Nanobody variants against a Morganella DUF4279 domain-containing protein

The target was a DUF4279 domain-containing protein from Morganella.

Target sequence: MSKVKVTFAIYGDEFNINNVSEILNLSPSKTRIKGVTPPGGKIPSPTTGWSLSTEYEDSHDVMDQINNLSSTLKRKTSELKKIKKIYDVKYVFMLSIKIEDGKAPGFHLDGELLSFVNEIDAAIDLDMYIL

Starting nanobody (VHH), numbered sequentially along the chain: QWQLVESGGGLVQAGGSLRLSCTASGFTFRIFEMGWYRQTAGNEREWVAFIDRYLGIVYADSVKGRFTISRDNAKNTVYLQMNSLKPEDTAVYYCAAYRGQFDLYSWGQGTPVTVSS

Structure prediction before any mutation:
């Protein structure tokens, strides 16, 4: 069974991570600070980042993981727009797929999701790992 | 199979400059994080500079202000411009490629740099 993880990330050179958490009223799954090596890491982070992520889950449809995350984030659209007015940051949804036994999950992006992604000026990255 | 090939190393006098290139083949370069490492005899490879897919950049303290990393995604190439070179910069320089949270880690063959006094 393939495993899917979805991450929403806010990244930039410098911004106040704690203020982002406060504005969104969300606790991040992971943060990083530009120039600081993360615990257990080997390289200082090239950007400051705030992210919210699912775990890797067995999945037949990537939209299941996307919807878990996007339902929360859609309620924060105004806050996400406010953050981009305060800070020079980018938004990305990272779709991480571990393909096991040659069977990939279903993959489609519907118009509602794409409208939200465009509204907050986010990108979508797809990372497929064939095992 | 994809490959990383470094070039641009050589012998240079202290105070001089070199530009290293690392060209990737067999994959779409844009989605990889790229780094330069260097290794002196008897030591482990040490990180020098790193550029992520979003163009975030960090440098080791020992090279900050003297070295510049950049990338050209259309040419599948990452560069290291090395200015104001010092004898302690003498090393074999390696290009490395990483891929996000699932870590596809690969090395080039290395290009030697010698900085004479």
């Amino acid at each position: 069974m393939s495993k899917v993880k979805v991450t929403f990330a806010i990244y930039g050179d410098e911004f106040n991570i704690n203020n982002v958490s406060e504005i969104l009223n969300l606790s991040p799954s992971k943060t990083r600070i530009k120039g600081v090596t993360p615990p257990g890491g080997k390289i200082p982070s090239p950007t400051t980042g705030w992210s919210l992520s699912t775990e890797y889950e067995d999945s037949h449809d990537v939209m299941d993981q996307i919807n878990n995350l996007s339902s929360t984030l859609k309620r924060k659209t105004s806050e996400l727009k406010k953050i981009k007015k305060i800070y020079d940051v980018k938004y990305v949804f990272m779709l991480s797929i571990k393909i096991e036994d040659g069977k990939a999950p279903g993959f489609h992006l519907d118009g509602e999701l794409l409208s939200f992604v465009n509204e907050i000026d986010a990108a979508i990255d797809l990372d497929m790992y064939i095992l | 199979q994809w490959q990383l090939v470094e070039s641009g190393g050589g012998l240079v006098q202290a105070g001089g400059s070199l530009r290293l290139s690392c060209t990737a083949s067999g994959f779409t370069f844009r989605i990889f994080e790229m780094g330069w490492y260097r290794q002196t005899a008897g030591n482990e490879r040490e990180w020098v500079a790193f550029i992520d897919r979003y163009l975030g950049i960090v440098y080791a303290d020992s090279v900050k202000g003297r070295f510049t990393i950049s990338r050209d995604n259309a040419k599948n190439t990452v560069y290291l411009q090395m200015n104001s070179l010092k004898p302690e910069d003498t090393a074999v320089y390696y290009c490395a490629a990483y891929r996000g949270q699932f870590d596809l880690y690969s090395w080039g063959q290395g290009t030697p740099v010698t900085v004479s006094s």

All structures and binding effects described here were computed, and none was measured.

Carrying Tyr105→Phe, the binder was predicted to bind like the starting design, which remained the baseline. Neither ring at this CDR3 position made steady contact with the target, so the hydroxyl had no lasting interaction to lose. The pose shifted, and binder Phe102 came away from target Tyr129.

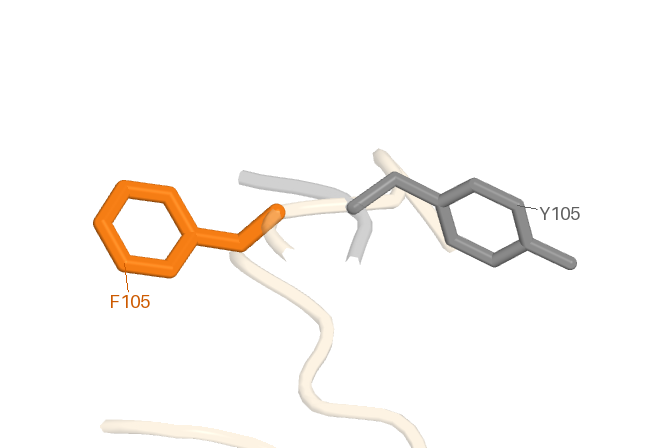
Tyr105→Phe is shown with the old side chain in gray and the new in orange; target residues, blue in close-ups, are too distant to appear here. Dashes in these pictures mark polar contacts in a single prediction; only those that persist from model to model count as bonds in the text.

Following Tyr54→Leu/Val58→Thr in CDR2, modelled binding was about as strong as before, and neither edit was kept. Tyr54 had rested against target Tyr11 and hydrogen-bonded to Asp125, whereas leucine only grazed target Lys90. Val58 had touched target Lys34, Pro44 and Pro46, while threonine met target Asp13 and hydrogen-bonded to the Pro46 backbone. The mutant adopted a different pose, so it said little about either edit in the original one.

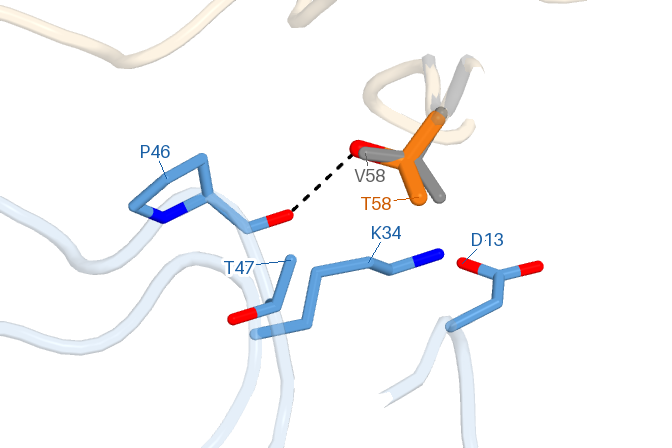
Val58→Thr is shown with target Asp13, Lys34, Pro46 and Thr47, the old binder laid onto the new pose.

Incorporating Arg99→Asn/Phe102→Trp in CDR3 greatly boosted predicted affinity, and this mutant became the baseline. Position 99 kept its contact with target Tyr129, while position 102 left that ring for target Arg32, Ile43 and Pro46. Binder Phe50 lost target Pro46, and binder Val58 lost target Lys34. The larger indole may have buried more surface, or removing a positive charge may have suited a site rich in lysines, but neither edit was made alone on this background.

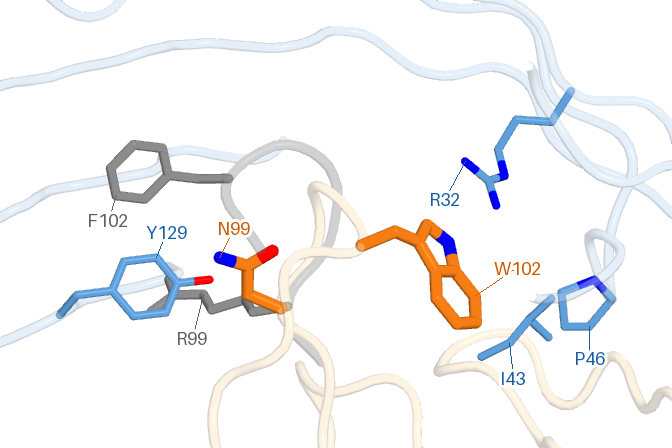
Arg99→Asn/Phe102→Trp is shown with target Arg32, Ile43, Pro46 and Tyr129, the old binder laid onto the new pose.

The model indicated that Phe50→Val/Arg53→Asn in CDR2 severely weakened the interface, and the pair was dropped. Arg53 had formed salt bridges with target Asp125 and Asp127, but the short, neutral asparagine scarcely reached Asp125. Valine kept the contact Phe50 had made with target Ile43 and added Pro46. As the pose shifted, binder Asn99 and Trp102 lost packing, although binder Glu33 gained a salt bridge to target Arg32. Losing the pairing with the aspartates was a plausible cause, though the smaller residue at 50 may have contributed.

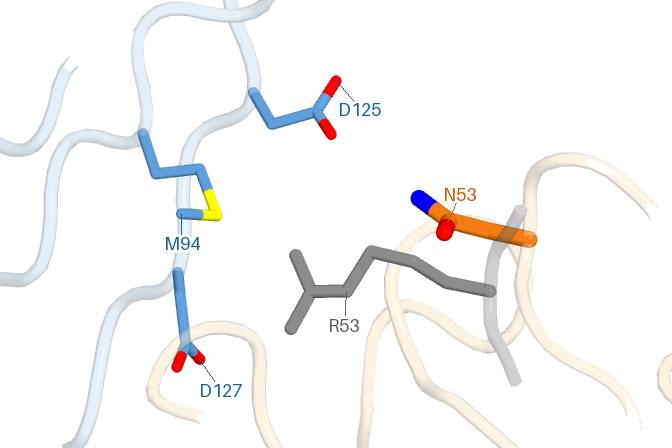
Arg53→Asn is shown beside target Met94, Asp125 and Asp127.

With Gly100→Glu in CDR3, the binder was predicted to bind better than the baseline, and the edit was carried forward. Glycine had only brushed target Tyr129, whereas glutamate formed salt bridges with target Lys30 and Arg32. Placing an acid beside these basic residues probably helped, though the pose also moved. Binder Glu33 gained contact with target Ile43, binder Phe50 reached target Pro44, and framework Tyr37 hydrogen-bonded to the backbone of target Lys42. Binder Asn99 no longer touched target Tyr129.

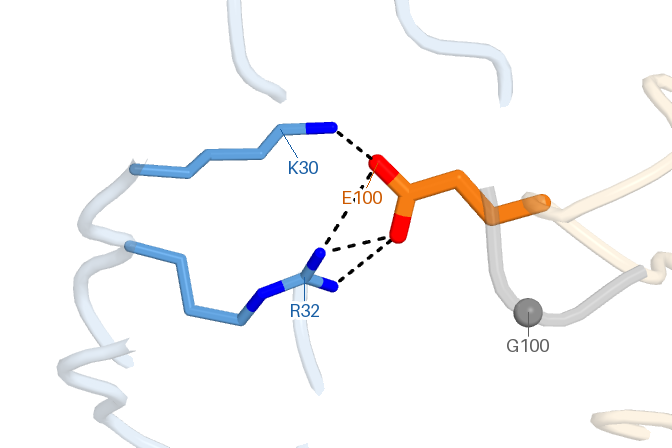
Gly100→Glu is shown beside target Lys30 and Arg32.

After Asp52→Glu in CDR2, the binder was expected to hold the target about as strongly as before, so the baseline stood. Aspartate had lain against target Pro46. The longer glutamate kept that contact and added a salt bridge to target Arg32 and a hydrogen bond to Thr47. However, the recently gained contacts of binder Glu33, Tyr37 and Phe50 disappeared, which may have cancelled any benefit.

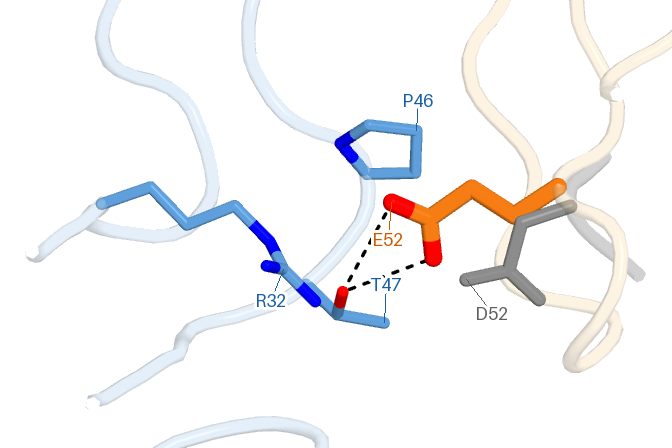
Asp52→Glu is shown with target Arg32, Pro46 and Thr47.

Introducing Tyr105→Arg reduced computed affinity, and the edit was not kept. In this baseline Tyr105 lay against target Lys42, whereas arginine settled on target Tyr129. A positive side chain may have been a poor neighbour for the lysine. The pose shifted, giving binder Glu100 a salt bridge to target Lys5 but costing contacts at binder Glu33, Tyr37 and Phe50.

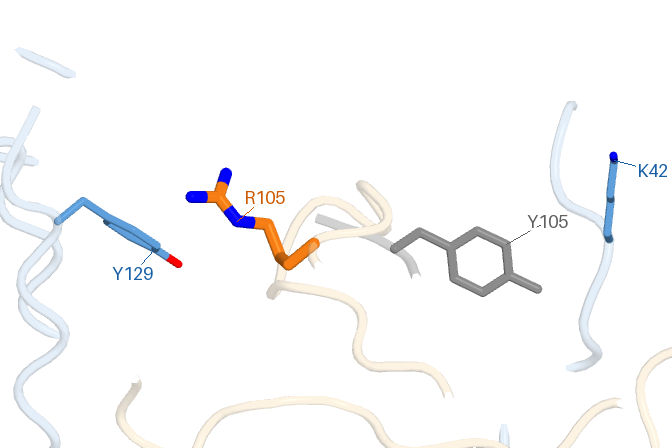
Tyr105→Arg is shown with target Lys42 and Tyr129.

According to the model, Val58→Tyr/Leu104→Lys greatly weakened the interface, and both edits were discarded. Val58 in CDR2 had nestled against target Pro44 and Pro46, and Leu104 in CDR3 against target Tyr129. The mutant could not be placed reliably, so its contacts were unknown. Tyrosine may have crowded the proline-rich loop, or lysine may have spoiled a nonpolar contact, but the effects could not be separated.

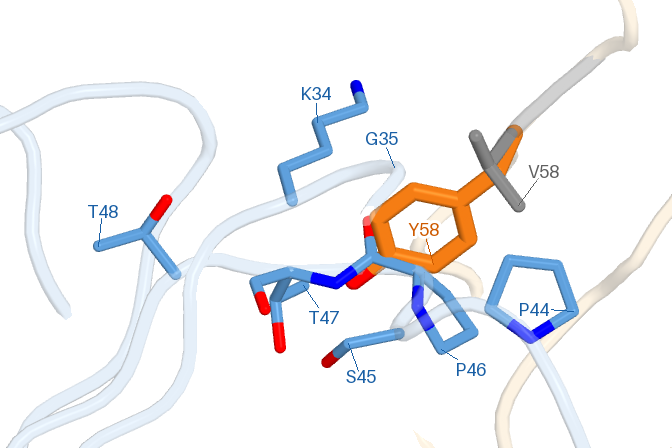
Val58→Tyr is laid onto the earlier design's pose, beside target Lys34, Gly35 and Pro44 through Thr48.

Carrying Tyr54→Phe, the binder was predicted to bind like the baseline, which was retained. Tyrosine had contacted target Tyr11, Val92 and Asp125, hydrogen-bonding to the last. Phenylalanine lost Asp125 but stayed against Tyr11 and Val92 and also reached target Thr47. This suggested that the hydroxyl was dispensable while the ring still covered the nonpolar patch.

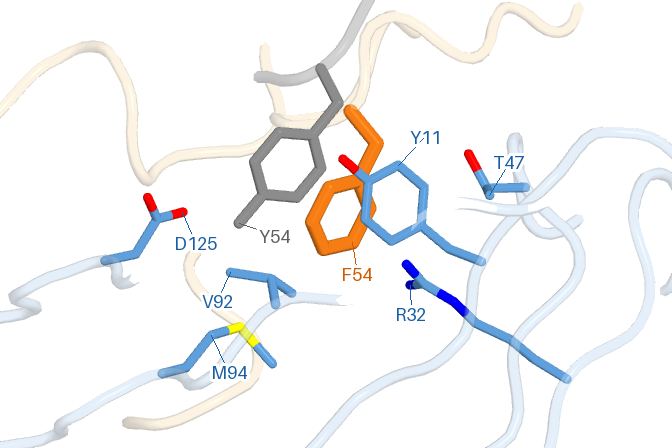
Tyr54→Phe is shown among target residues including Tyr11, Thr47, Val92 and Asp125.

Following Trp102→Phe, which restored the starting residue, modelled binding was stronger, and the mutant became the baseline. In the pose adopted with Glu100, Trp102 sat against target Tyr56 and the strand residues Ser96, Ile97, Lys98, Asp127, Met128 and Tyr129. Phenylalanine touched the same residues, so the contacts alone did not explain the gain. The smaller ring may simply have fitted this site more comfortably.

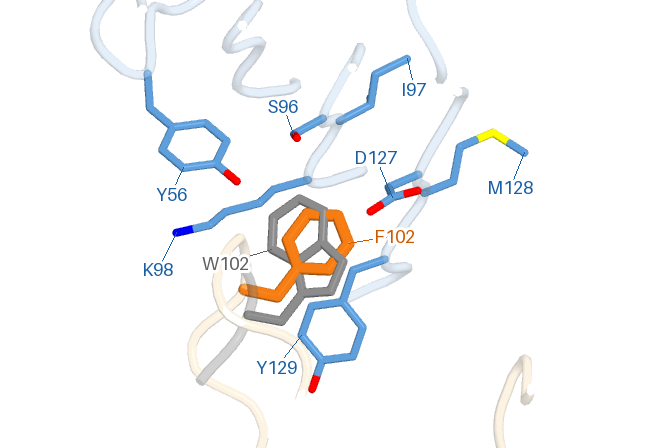
Trp102→Phe is shown with target Tyr56, Ser96 through Lys98, and Asp127 through Tyr129.

Incorporating Arg53→Lys left predicted affinity essentially unaltered, and arginine stayed. Lysine preserved the salt bridges to target Asp125 and Asp127 but lacked arginine's contact with target Met94. Together with the earlier mutant containing Asn53, this suggested that a positive charge within reach of the aspartates mattered more than the group supplying it.

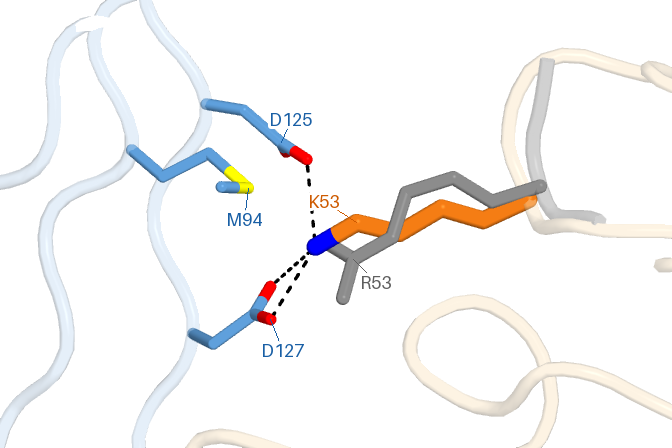
Arg53→Lys is shown beside target Met94, Asp125 and Asp127.

In the model, Asp103→Thr in CDR3 weakened the interface, and it was rejected. Aspartate had formed a salt bridge with target Lys42, while threonine found no steady partner. Elsewhere, binder Tyr37 and Tyr54 lost their hydrogen bonds to the target, although binder Arg30 gained a salt bridge to target Asp125. Either the missing charge or the wider rearrangement could have been responsible, and this mutant alone could not distinguish them.

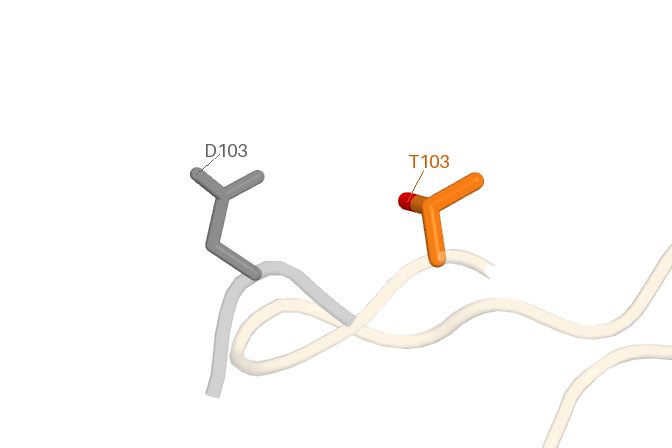
Asp103→Thr is shown with the old binder laid onto the new pose and no target residue near enough to draw.

With Tyr98→Phe/Phe102→Gln in CDR3, the binder was predicted to bind worse than the baseline, and the pair was dropped. Tyr98 had leaned on target Lys42 and Ile43, but phenylalanine there made no lasting contact. Gln102 hydrogen-bonded to target Ile97, Lys98 and Asp127, yet retained only Asp127 and Tyr129 from the ring's broad packing. The polar bonds may not have repaid the lost aromatic surface, although the edit at 98 could also have been costly.

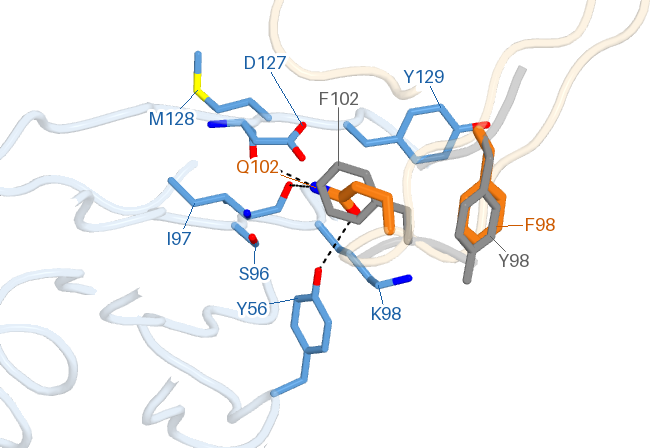
Tyr98→Phe/Phe102→Gln is shown with target Tyr56, Ser96 through Lys98, and Asp127 through Tyr129.

After Ile57→Trp/Phe102→Ser, the binder was expected to hold the target more weakly, so the baseline stood. Position 57 in CDR2 kept its backbone hydrogen bond to target Lys34 and added one to the backbone of target Pro46, neither involving the new indole. Ser102 retained only target Tyr129 from the site that phenylalanine had covered. Loss of that ring again seemed the likelier cause, though it was not isolated.

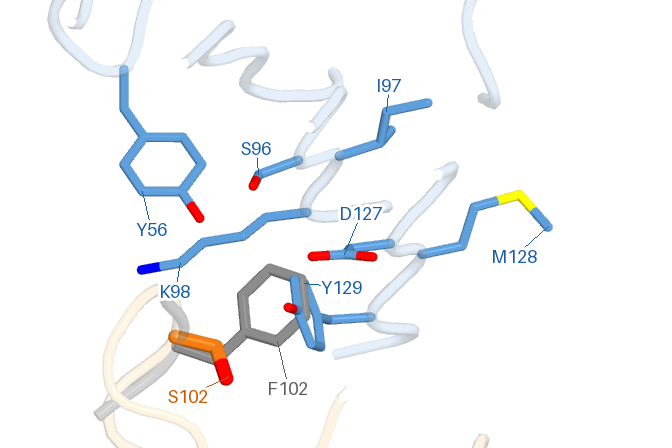
Phe102→Ser is shown with target Tyr56, Ser96 through Lys98, and Asp127 through Tyr129.

Introducing Gln101→Asp in CDR3 did not appreciably change computed affinity, and glutamine was retained. It had hydrogen-bonded to target Lys5 and Ser96 and touched Met94. Aspartate kept the backbone hydrogen bond to target Tyr56 and formed a salt bridge with Lys5, but sat near the like charge of target Asp127. Attraction and repulsion may have balanced. Binder Asp103 also lost its salt bridge to target Lys42.

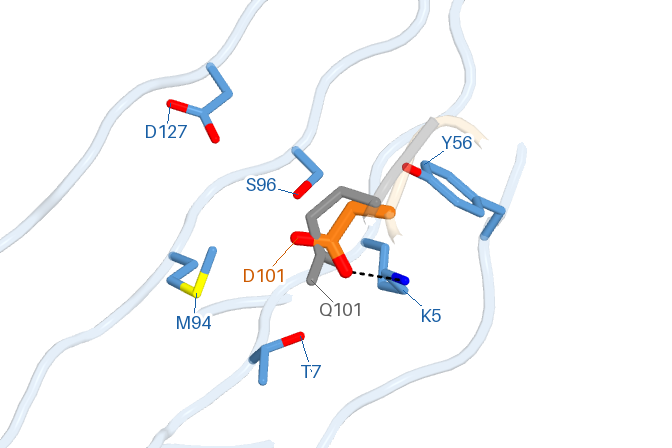
Gln101→Asp is shown with target Lys5, Thr7, Tyr56, Met94, Ser96 and Asp127.

The model indicated that Tyr54→Leu/Tyr105→Asp weakened the interface, and neither edit was kept. Leu54 still touched target Tyr11 and Val92 but lost Asp125. Asp105 hardly reached target Lys42, despite their opposite charges, where tyrosine had lain against it. Either lost ring could have mattered, since the earlier mutant that tolerated Leu54 had a different pose and a different accompanying edit.

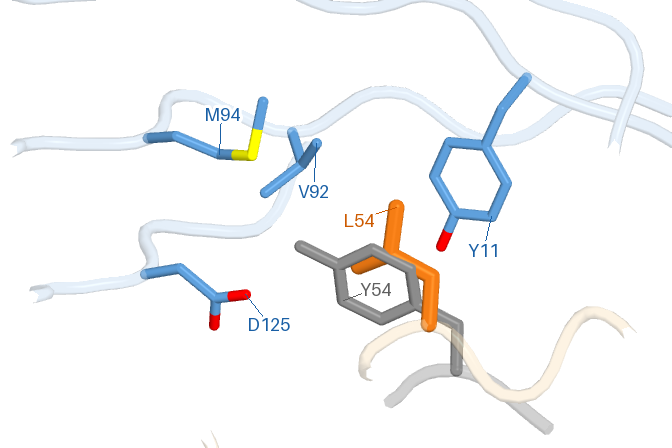
Tyr54→Leu is shown with target Tyr11, Val92, Met94 and Asp125.

Carrying Asp103→Ser, the binder was predicted to bind like the baseline, which stayed unchanged. Serine, like threonine, gave up the salt bridge to target Lys42 and made no steady contact. That bridge therefore appeared dispensable, and threonine's penalty more plausibly came from its branched side chain disturbing the loop.

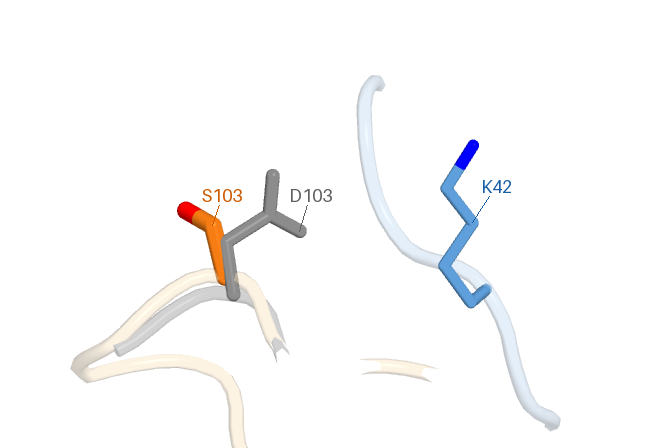
Asp103→Ser is shown beside target Lys42.

The best design overall was the baseline established by Trp102→Phe. Because position 102 had returned to phenylalanine, it differed from the start only by Arg99→Asn/Gly100→Glu. It was predicted to bind far better than the start, with a confidently modelled interface.

Final sequence: QWQLVESGGGLVQAGGSLRLSCTASGFTFRIFEMGWYRQTAGNEREWVAFIDRYLGIVYADSVKGRFTISRDNAKNTVYLQMNSLKPEDTAVYYCAAYNEQFDLYSWGQGTPVTVSS

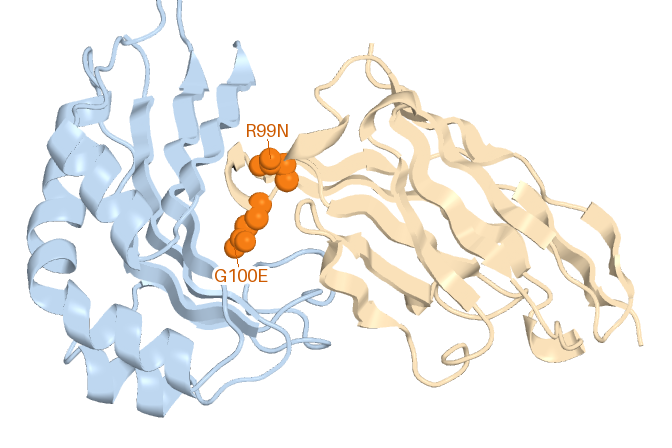
The whole final complex is shown with the target in pale blue, the binder in pale orange and the side chains that differ from the start as orange spheres.

Overall, the predictions favored a binder that matched the target's charged patches and covered the nonpolar surface around them. In CDR3, this meant glutamate at 100 facing target Lys30, alongside asparagine at 99, whose own contribution was not isolated. At 102, phenylalanine was preferred to tryptophan against the target strands bearing Ile97 and Met128. In CDR2, either arginine or lysine at 53 paired with target Asp125 and Asp127, and either tyrosine or phenylalanine at 54 covered target Tyr11 and Val92. Binder Trp47, Phe50, Val58, Tyr98 and Tyr105 supplied largely nonpolar surface for the target loop from Lys42 to Pro46, while binder Leu104 met target Tyr129.

The predictions tolerated Glu52, Asp101 and Ser103 in the binder, so a salt bridge gained or lost did not by itself decide an outcome. They disfavored Thr103 and Arg105. On the less certain evidence of paired edits, they also favored keeping the rings at 50, 54 and 105 and the tyrosine at 98, and avoiding a short neutral residue at 53, bulk at 58, a polar replacement for the ring at 102 and a positive charge at 104.